The target was the hydrogenase maturation factor HypA: MHELSIAMSIIDVAQEEAAQRGVQVTAVHIKVGALSGVVADALRGSFEMACCDTPLAGSKLVIEEVPAMIQCPKCGVPKPVSSIQWFCCAECGSPGHEITQGKELQVTALEVAE

The starting binder was a nanobody: QVQLQESGGGLVQPGGSLRLSCAASGFFLGLLGMSWVRQAPEKGLEWVSTINGNDDTTYYKDSVKGRFTVSRDNAKNTLYLQMNSLKPEDAAQYYCARDRLLILGEDSSGYSLRGQGTQVTVSS

The two are predicted to dock like this:
């Protein structure tokens, strides 16, 4: 249900932008982070369903999945997390408190027809 | 319906603080780049701050760096601007704005949506 509401919002934003510019959307590009609370596969399915009976029917949803990363205090650089429950460095196990990547949920670009 | 509604403006003395809120409805605020802009009497619209959802990066006009902080709360679908150490030159009508989407192969600029604004007044 959460993903369906997001898919509908994505479609609404894309349609609004397309109408303002007088173009036909053929694809919508988004980033989805591991910490966004959104499951990419579920969002893709919801987008396909929600596009029916809209001007975006047949449009692609292009998803860049973004892994969770923290600033590791021991390694001194951003590192993947071993678990999104604990936010520990996957390499050294040190806990981090600064998330550097993984919260993304944003429409980044549109592809349009001529 | 798609809307942005600002609140939290008011009268403060120089050096004071205010926190502006911008409630979004009809779309998920975190899906797009969001900006704060302001307009003083008889002046044009001036960019203040932007938050980019792609990498959670924030940007500020030089004159407000270190004093203003933009943030968002996705659970409340609300954008915030914390304004500290306010100066008389910060007095303006403040608006939150939704950044335009990029079409691949083009540079994008401008805003696709703007609220009604909230007034910030700074007086000694």

The site combined a HypA helix, running from S5 to R21, with a strand from L105 to V112. Together they offered a hydrophobic surface (I10, V13, V107, L110), nearby charges (E16, E17, R21) and backbone available for hydrogen bonding. Numbering is sequential along each chain and follows no antibody scheme. Every structure, gain, loss and tie described here was computed, not measured. Each variant was compared with the baseline, the best design up to that point.

The first variant combined F27->M, F28->N and G30->P in CDR1 with R100->A in CDR3. F28 had rested against the target's I6 and S9, R100 had formed a salt bridge with its E17, and F27 and G30 had made only glancing contact. With these changes, the binder was predicted to bind less readily. No reliable pose emerged. Losing the aromatic ring or the charge may have mattered, but the four changes could not be separated.

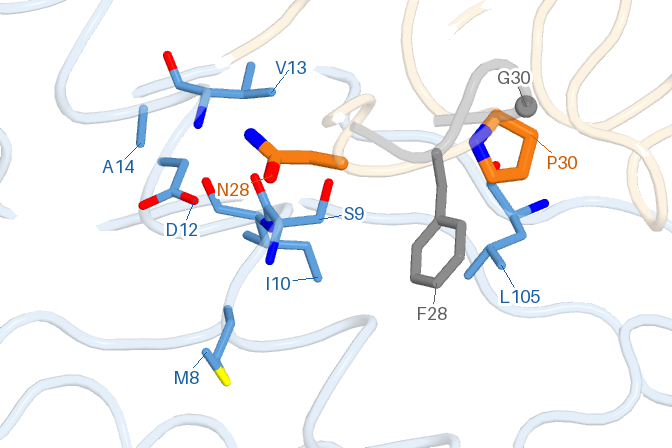
F28->N and G30->P are overlaid on the earlier pose near S9, V13 and L105, with old side chains gray, new ones orange and target residues blue. Only one of the repeated predictions is pictured each time, with dashes for its possible hydrogen bonds; the text follows the consensus of the predictions, so the two can differ.

Next came D99->E and L102->K in CDR3. D99 had no steady partner, while L102 lay against the target's A109 and paired its backbone with L110. Predicted affinity improved greatly, and this became the baseline. K102 kept the backbone bond, E99 made no steady contact, and the binder's E106 gained a salt bridge to the target's R21. The benefit may have been indirect, through how the loop settled.

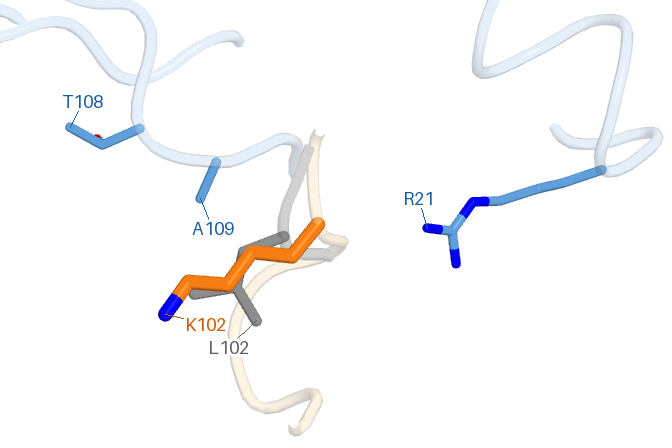
L102->K is shown beside the target's R21, T108 and A109.

I103->H and L104->P followed in CDR3. I103 had touched the target's R21 and V112, and L104 had touched its A109 and E111 while bonding to the L110 backbone. Placed in the baseline, the pair shifted predicted binding very unfavorably. The binder could not be positioned with confidence. Polar histidine may have suited the V112 patch poorly, although its effect was not isolated.

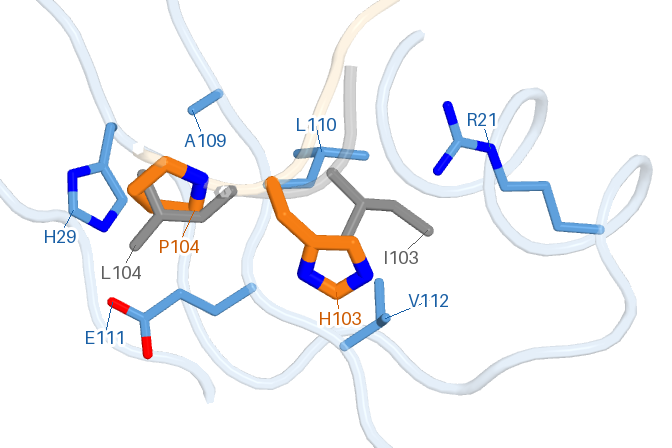
I103->H and L104->P appear with the target's R21, L110 and V112.

G30->Q was paired with the reversal E99->D. G30 had grazed the target's L105, and E99 had no lasting contact. In their presence, modelled binding appeared essentially unaffected, and neither was kept. Q30 settled against L105, but the binder's R100 lost its salt bridge to the target's E17, so gains and losses may have cancelled.

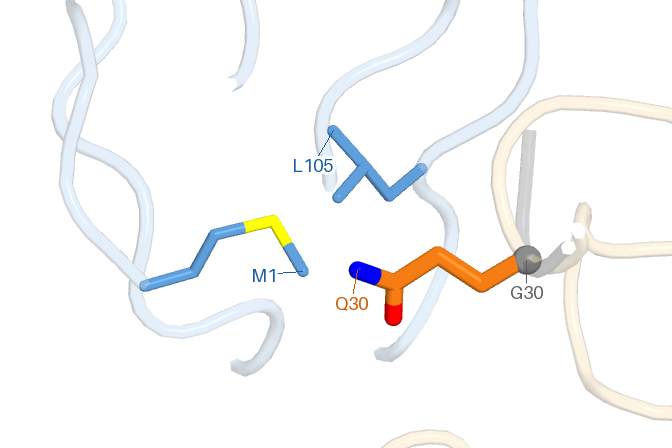
G30->Q is shown near the target's M1 and L105.

N54->E in CDR2 came with E106->D in CDR3. The N54 backbone had bonded to the target's Q106, and E106 had paired with its R21. By the prediction, these changes made the binder bind about the same, so the baseline stayed. The E54 backbone bonded to the target's K31 instead, and D106 kept the salt bridge, suggesting that either acid could reach R21.

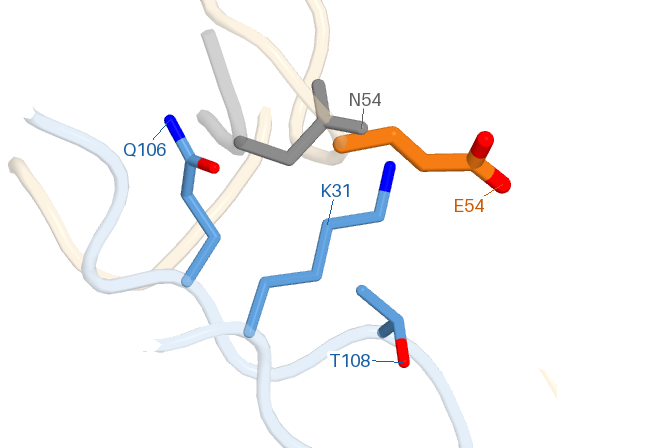
N54->E is shown by the target's K31, Q106 and T108, with the old binder overlaid on the new pose.

L31->V and L104->G shortened two leucines. L31 in CDR1 had spanned the target's helix (S9, I10) and strand (L105, V107), while L104 lay along its A109 to E111. This variant was expected to bind far worse. V31 kept the strand contacts, including a backbone bond to V107, but no longer reached the helix. G104 only brushed the target's L110. Reduced hydrophobic coverage was a plausible cause, with each change's share unknown.

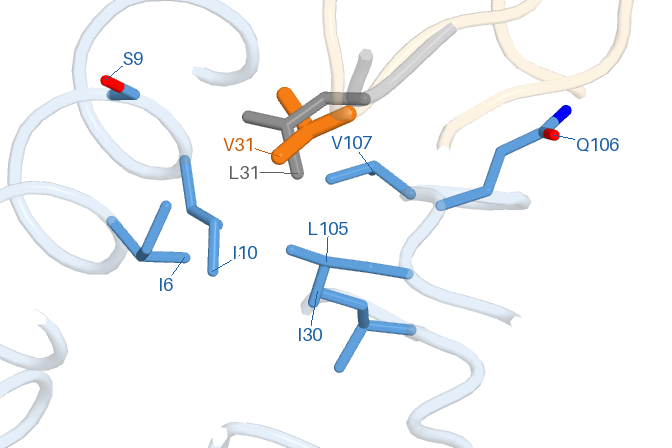
L31->V is shown among the target's S9, I10, L105 and V107.

K102->F and I103->Y put two rings into CDR3. K102 had bonded to the target's L110 backbone, and I103 had leaned on its R21 and V112. Carrying both, the binder was predicted to bind much less readily. There was no dependable pose to inspect, so crowding beside the strand remained only a guess.

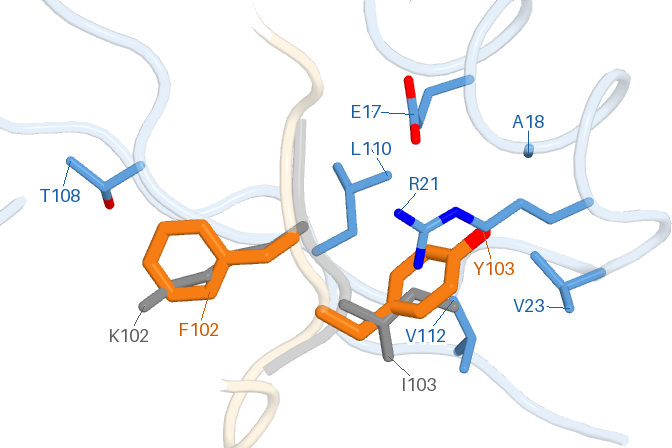
K102->F and I103->Y appear with the target's R21, L110 and V112.

G30->Q returned, now with L29->F. L29 had no steady target contact, and G30 had only skimmed the target's L105. Computed affinity improved, and both changes entered the baseline. Q30 lay against L105 and bonded to the target's K103 backbone, while the binder's F28 also reached L105. F29 made no steady contact. Since Q30 had brought no gain alongside D99, its value probably depended on context, perhaps on F29 shaping the loop.

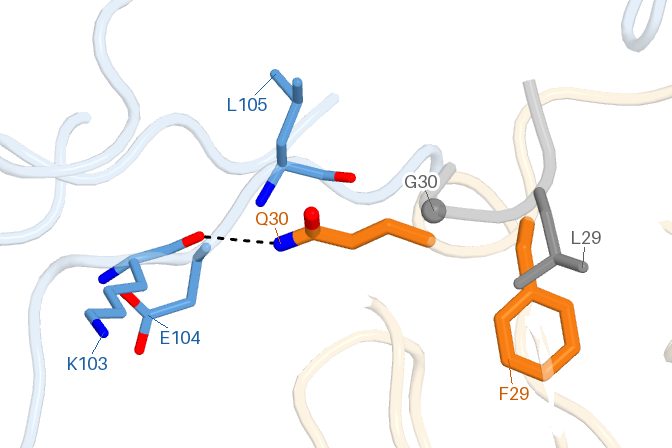
G30->Q and L29->F are shown with the target's K103, E104 and L105.

K102->D and S109->N were then tried in CDR3. In this baseline, K102 touched the target's A109 and bonded to L110, while S109 grazed its R21. Added to the baseline, they shifted modelled binding unfavorably. D102 retained only the backbone bond, and N109 had no steady partner. Short, acidic aspartate may have covered A109 less well than lysine's long carbon chain.

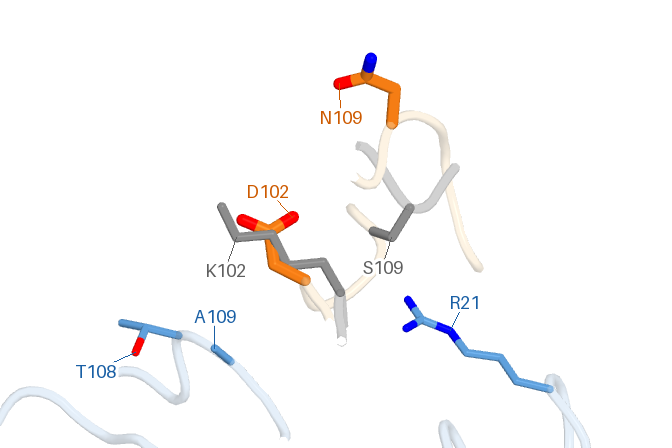
K102->D and S109->N appear near the target's R21, T108 and A109.

Another variant combined L32->F, R100->S, I103->V and L104->I. On the target, L32 had touched V13, R100 had paired with E17, I103 had met R21 and V112, and L104 had met A109 and E111. With these present, predicted binding appeared diminished. The three hydrophobic replacements kept their partners, but S100 scarcely reached E17. The lost salt bridge may have contributed, though an earlier variant had lost it without a net cost.

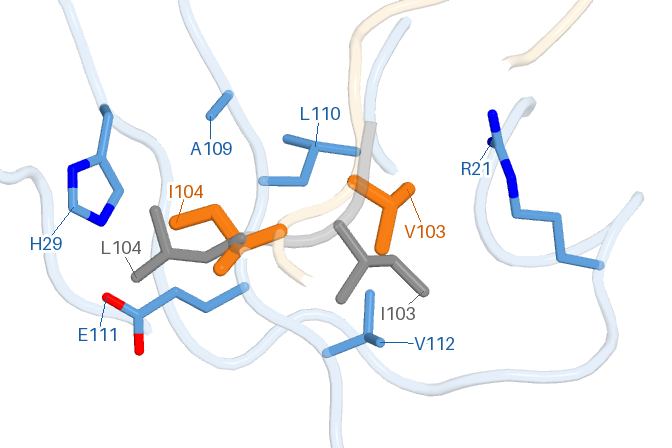
L104->I and I103->V are shown with the target's R21, H29, A109 and V112.

L32->Y, N54->Y, L101->I and L104->I spanned all three CDRs. L32 had contacted the target's V13, N54 its K103 and E104, and L104 its A109 and E111. L101 had sat between the target's helix (V13, E17) and strand (V107, L110). The calculation indicated that these changes made the binder bind worse. Y32, Y54 and I104 kept their partners, while I101 exchanged V13 for A109. Isoleucine branches closer to the backbone and may have fitted less well, but the contacts gave no clear explanation.

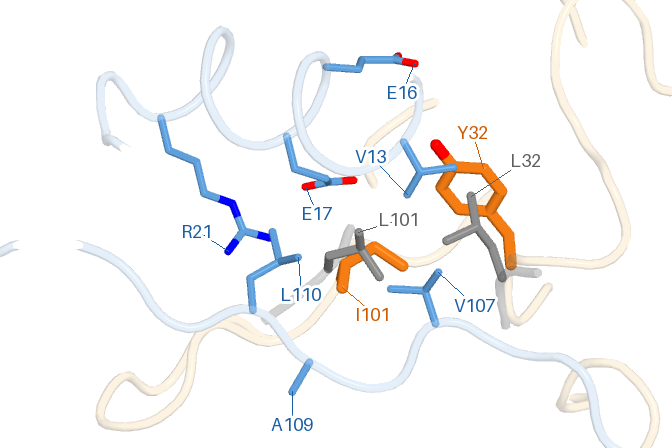
L101->I and L32->Y appear among the target's V13, E17, V107 and L110.

F28->R was combined with D55->G, T57->S and L104->P. F28 had rested on the target's S9 and L105, and L104 had held its A109, E111 and L110 backbone. D55 and T57 in CDR2 had no steady contacts. This variant was predicted to bind better and became the baseline. R28 hydrogen-bonded to the target's S5 and S9 and lay against I6. G55 and S57 found no partners, P104 merely brushed L110, and the binder's R100 lost its salt bridge. Arginine's carbon stem and polar tip plausibly suited that end of the helix, though no variant isolated it. Proline at 104 was evidently tolerable here.

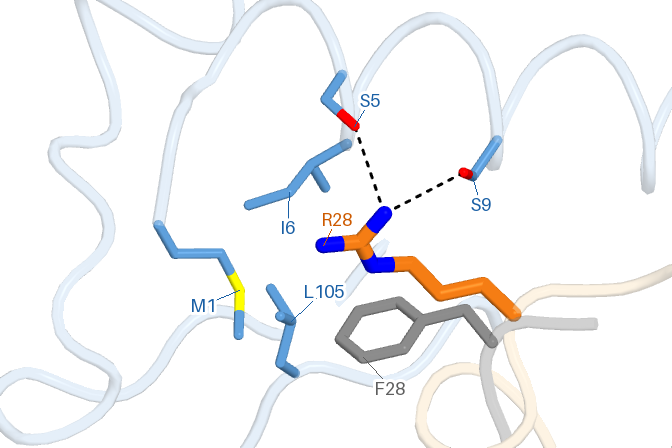
F28->R is shown beside the target's S5, I6 and S9.

L32->H and L101->F came next. L32 had touched the target's V13, while L101 contacted its E17 and the strand from V107 to L110. So changed, the binder was expected to bind far less readily. H32 still met V13, as did F101, but F101 lacked the T108 and A109 contacts, and the binder's K102 lost a backbone bond to T108. The larger ring may have disturbed strand pairing, or histidine may have been too polar for V13.

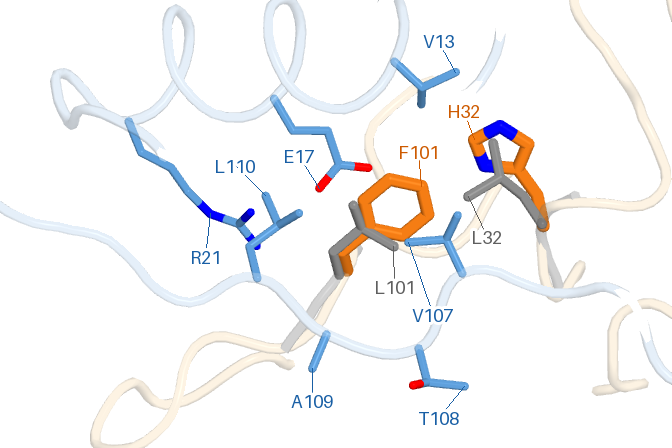
L101->F and L32->H appear with the target's V13, E17, T108 and A109.

L32->G was tried with N52->Y in CDR2. L32 had covered the target's V13, and N52 had lightly touched its Q106. Predicted affinity was sharply reduced. Y52 lay against Q106, but G32 hardly reached V13, the pose shifted, and the binder's R28 lost its bonds to the target's serines. L32 may have helped hold CDR1 in position.

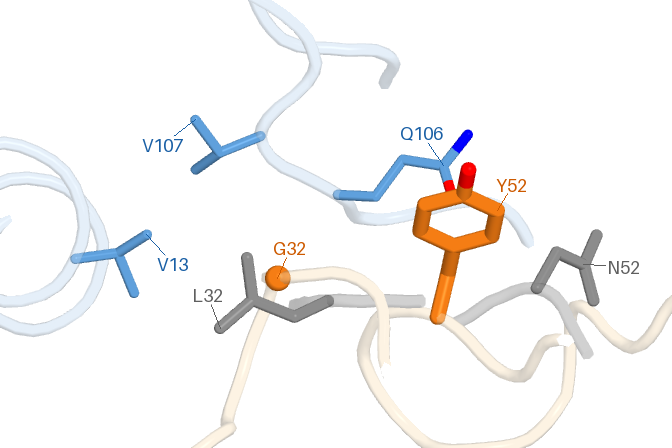
L32->G and N52->Y are shown with the target's V13, Q106 and V107.

R100->Y and L101->Y altered neighbors in CDR3. R100 had rested against the target's R21 despite their like charges, and L101 had linked helix and strand. Introduced into the baseline, the tyrosines shifted computed binding unfavorably. Y100 hydrogen-bonded to the target's E17 and R21, while Y101 took over the backbone bonds to its T108 and L110 from the binder's K102. The loop seemed to have slipped by one residue, giving up the packing that leucine had supplied.

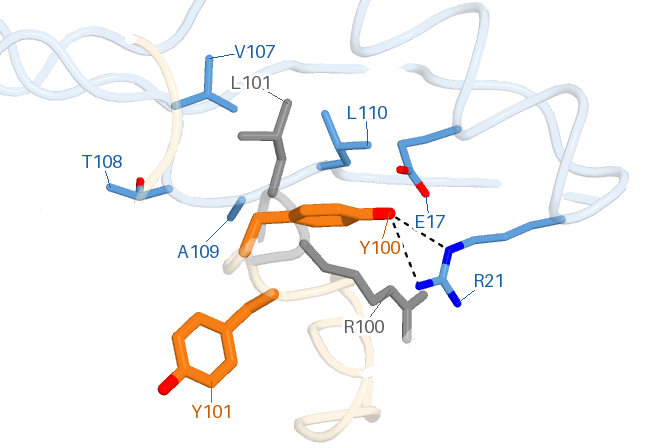
L101->Y and R100->Y are shown near the target's E17, R21, T108 and L110, with the old binder overlaid on the new pose.

L101->H was paired with K102->I. L101 had nestled between the target's E17 and strand, and K102 had bonded to its T108 and L110 backbone. In their presence, modelled binding appeared greatly diminished. H101 made no steady contact, while I102 touched the target's V107, A109 and L110 but lacked the T108 bond. Histidine was probably a poor match for this largely hydrophobic space.

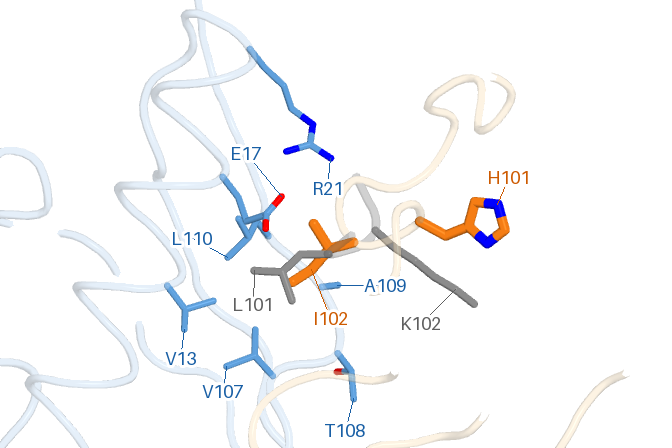
K102->I and L101->H appear among the target's V107, T108, A109 and L110.

L32->Y was tried again, with R100->H. L32 had contacted the target's V13, and R100 its R21. According to the prediction, the pair made the binder bind far worse. No trustworthy pose was available to explain why, or to show which change mattered more.

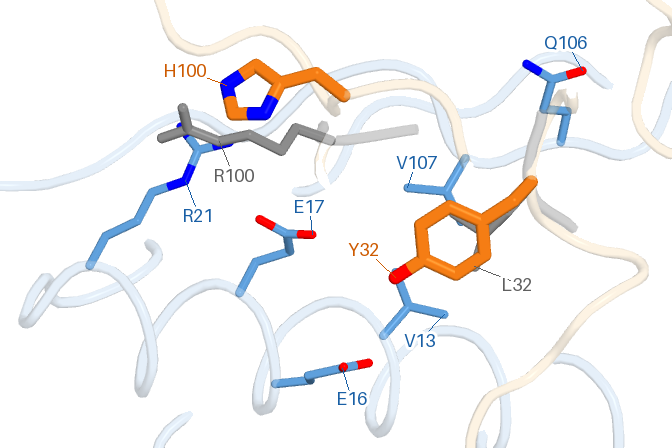
L32->Y and R100->H are shown with the target's V13, E17 and R21.

The best design carried F28->R, L29->F, G30->Q, D55->G, T57->S, D99->E, L102->K and L104->P. It was predicted to bind far better than the starting nanobody, with a confidently modelled interface.

Its sequence was: QVQLQESGGGLVQPGGSLRLSCAASGFRFQLLGMSWVRQAPEKGLEWVSTINGNGDSTYYKDSVKGRFTVSRDNAKNTLYLQMNSLKPEDAAQYYCARERLKIPGEDSSGYSLRGQGTQVTVSS

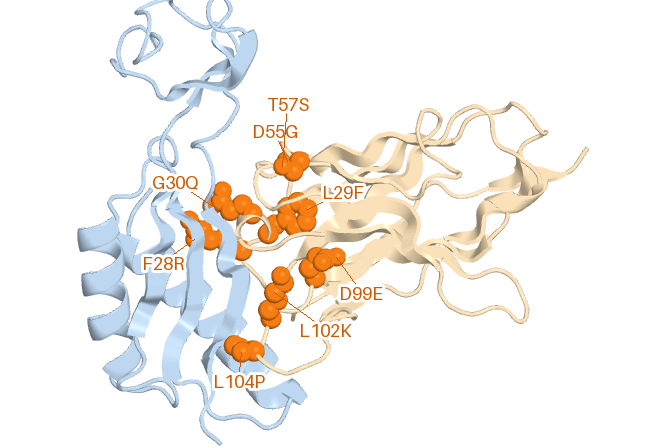
The final complex shows the target in pale blue and the binder in pale orange, with side chains that differ from the start as orange spheres.

Overall, the predictions favored a binder that covered HypA's helix and strand with aliphatic side chains while pairing with the strand's backbone. The binder's L31 and L101 each bridged the two elements, L32 covered the target's V13, and I103 met its R21 and V112. Backbone bonds ran from L31 to the target's V107 and from K102 to its T108 and L110. Around this core, the favored design used long polar side chains: R28 at the target's S5 and S9, R98 at its E16, and K102 over its A109. Binder position 104 could accept proline, and positions 54 and 106 tolerated the acids tried.

The predictions disfavored every variant that replaced the binder's L31, L32, R100, L101 or I103, as well as those that exchanged K102 for aspartate, phenylalanine or isoleucine. Those changes always came with others, so the lesson is a pattern rather than proof for each position: keep the core aliphatic and about leucine-sized, and avoid shrinking it or adding rings or polar groups there.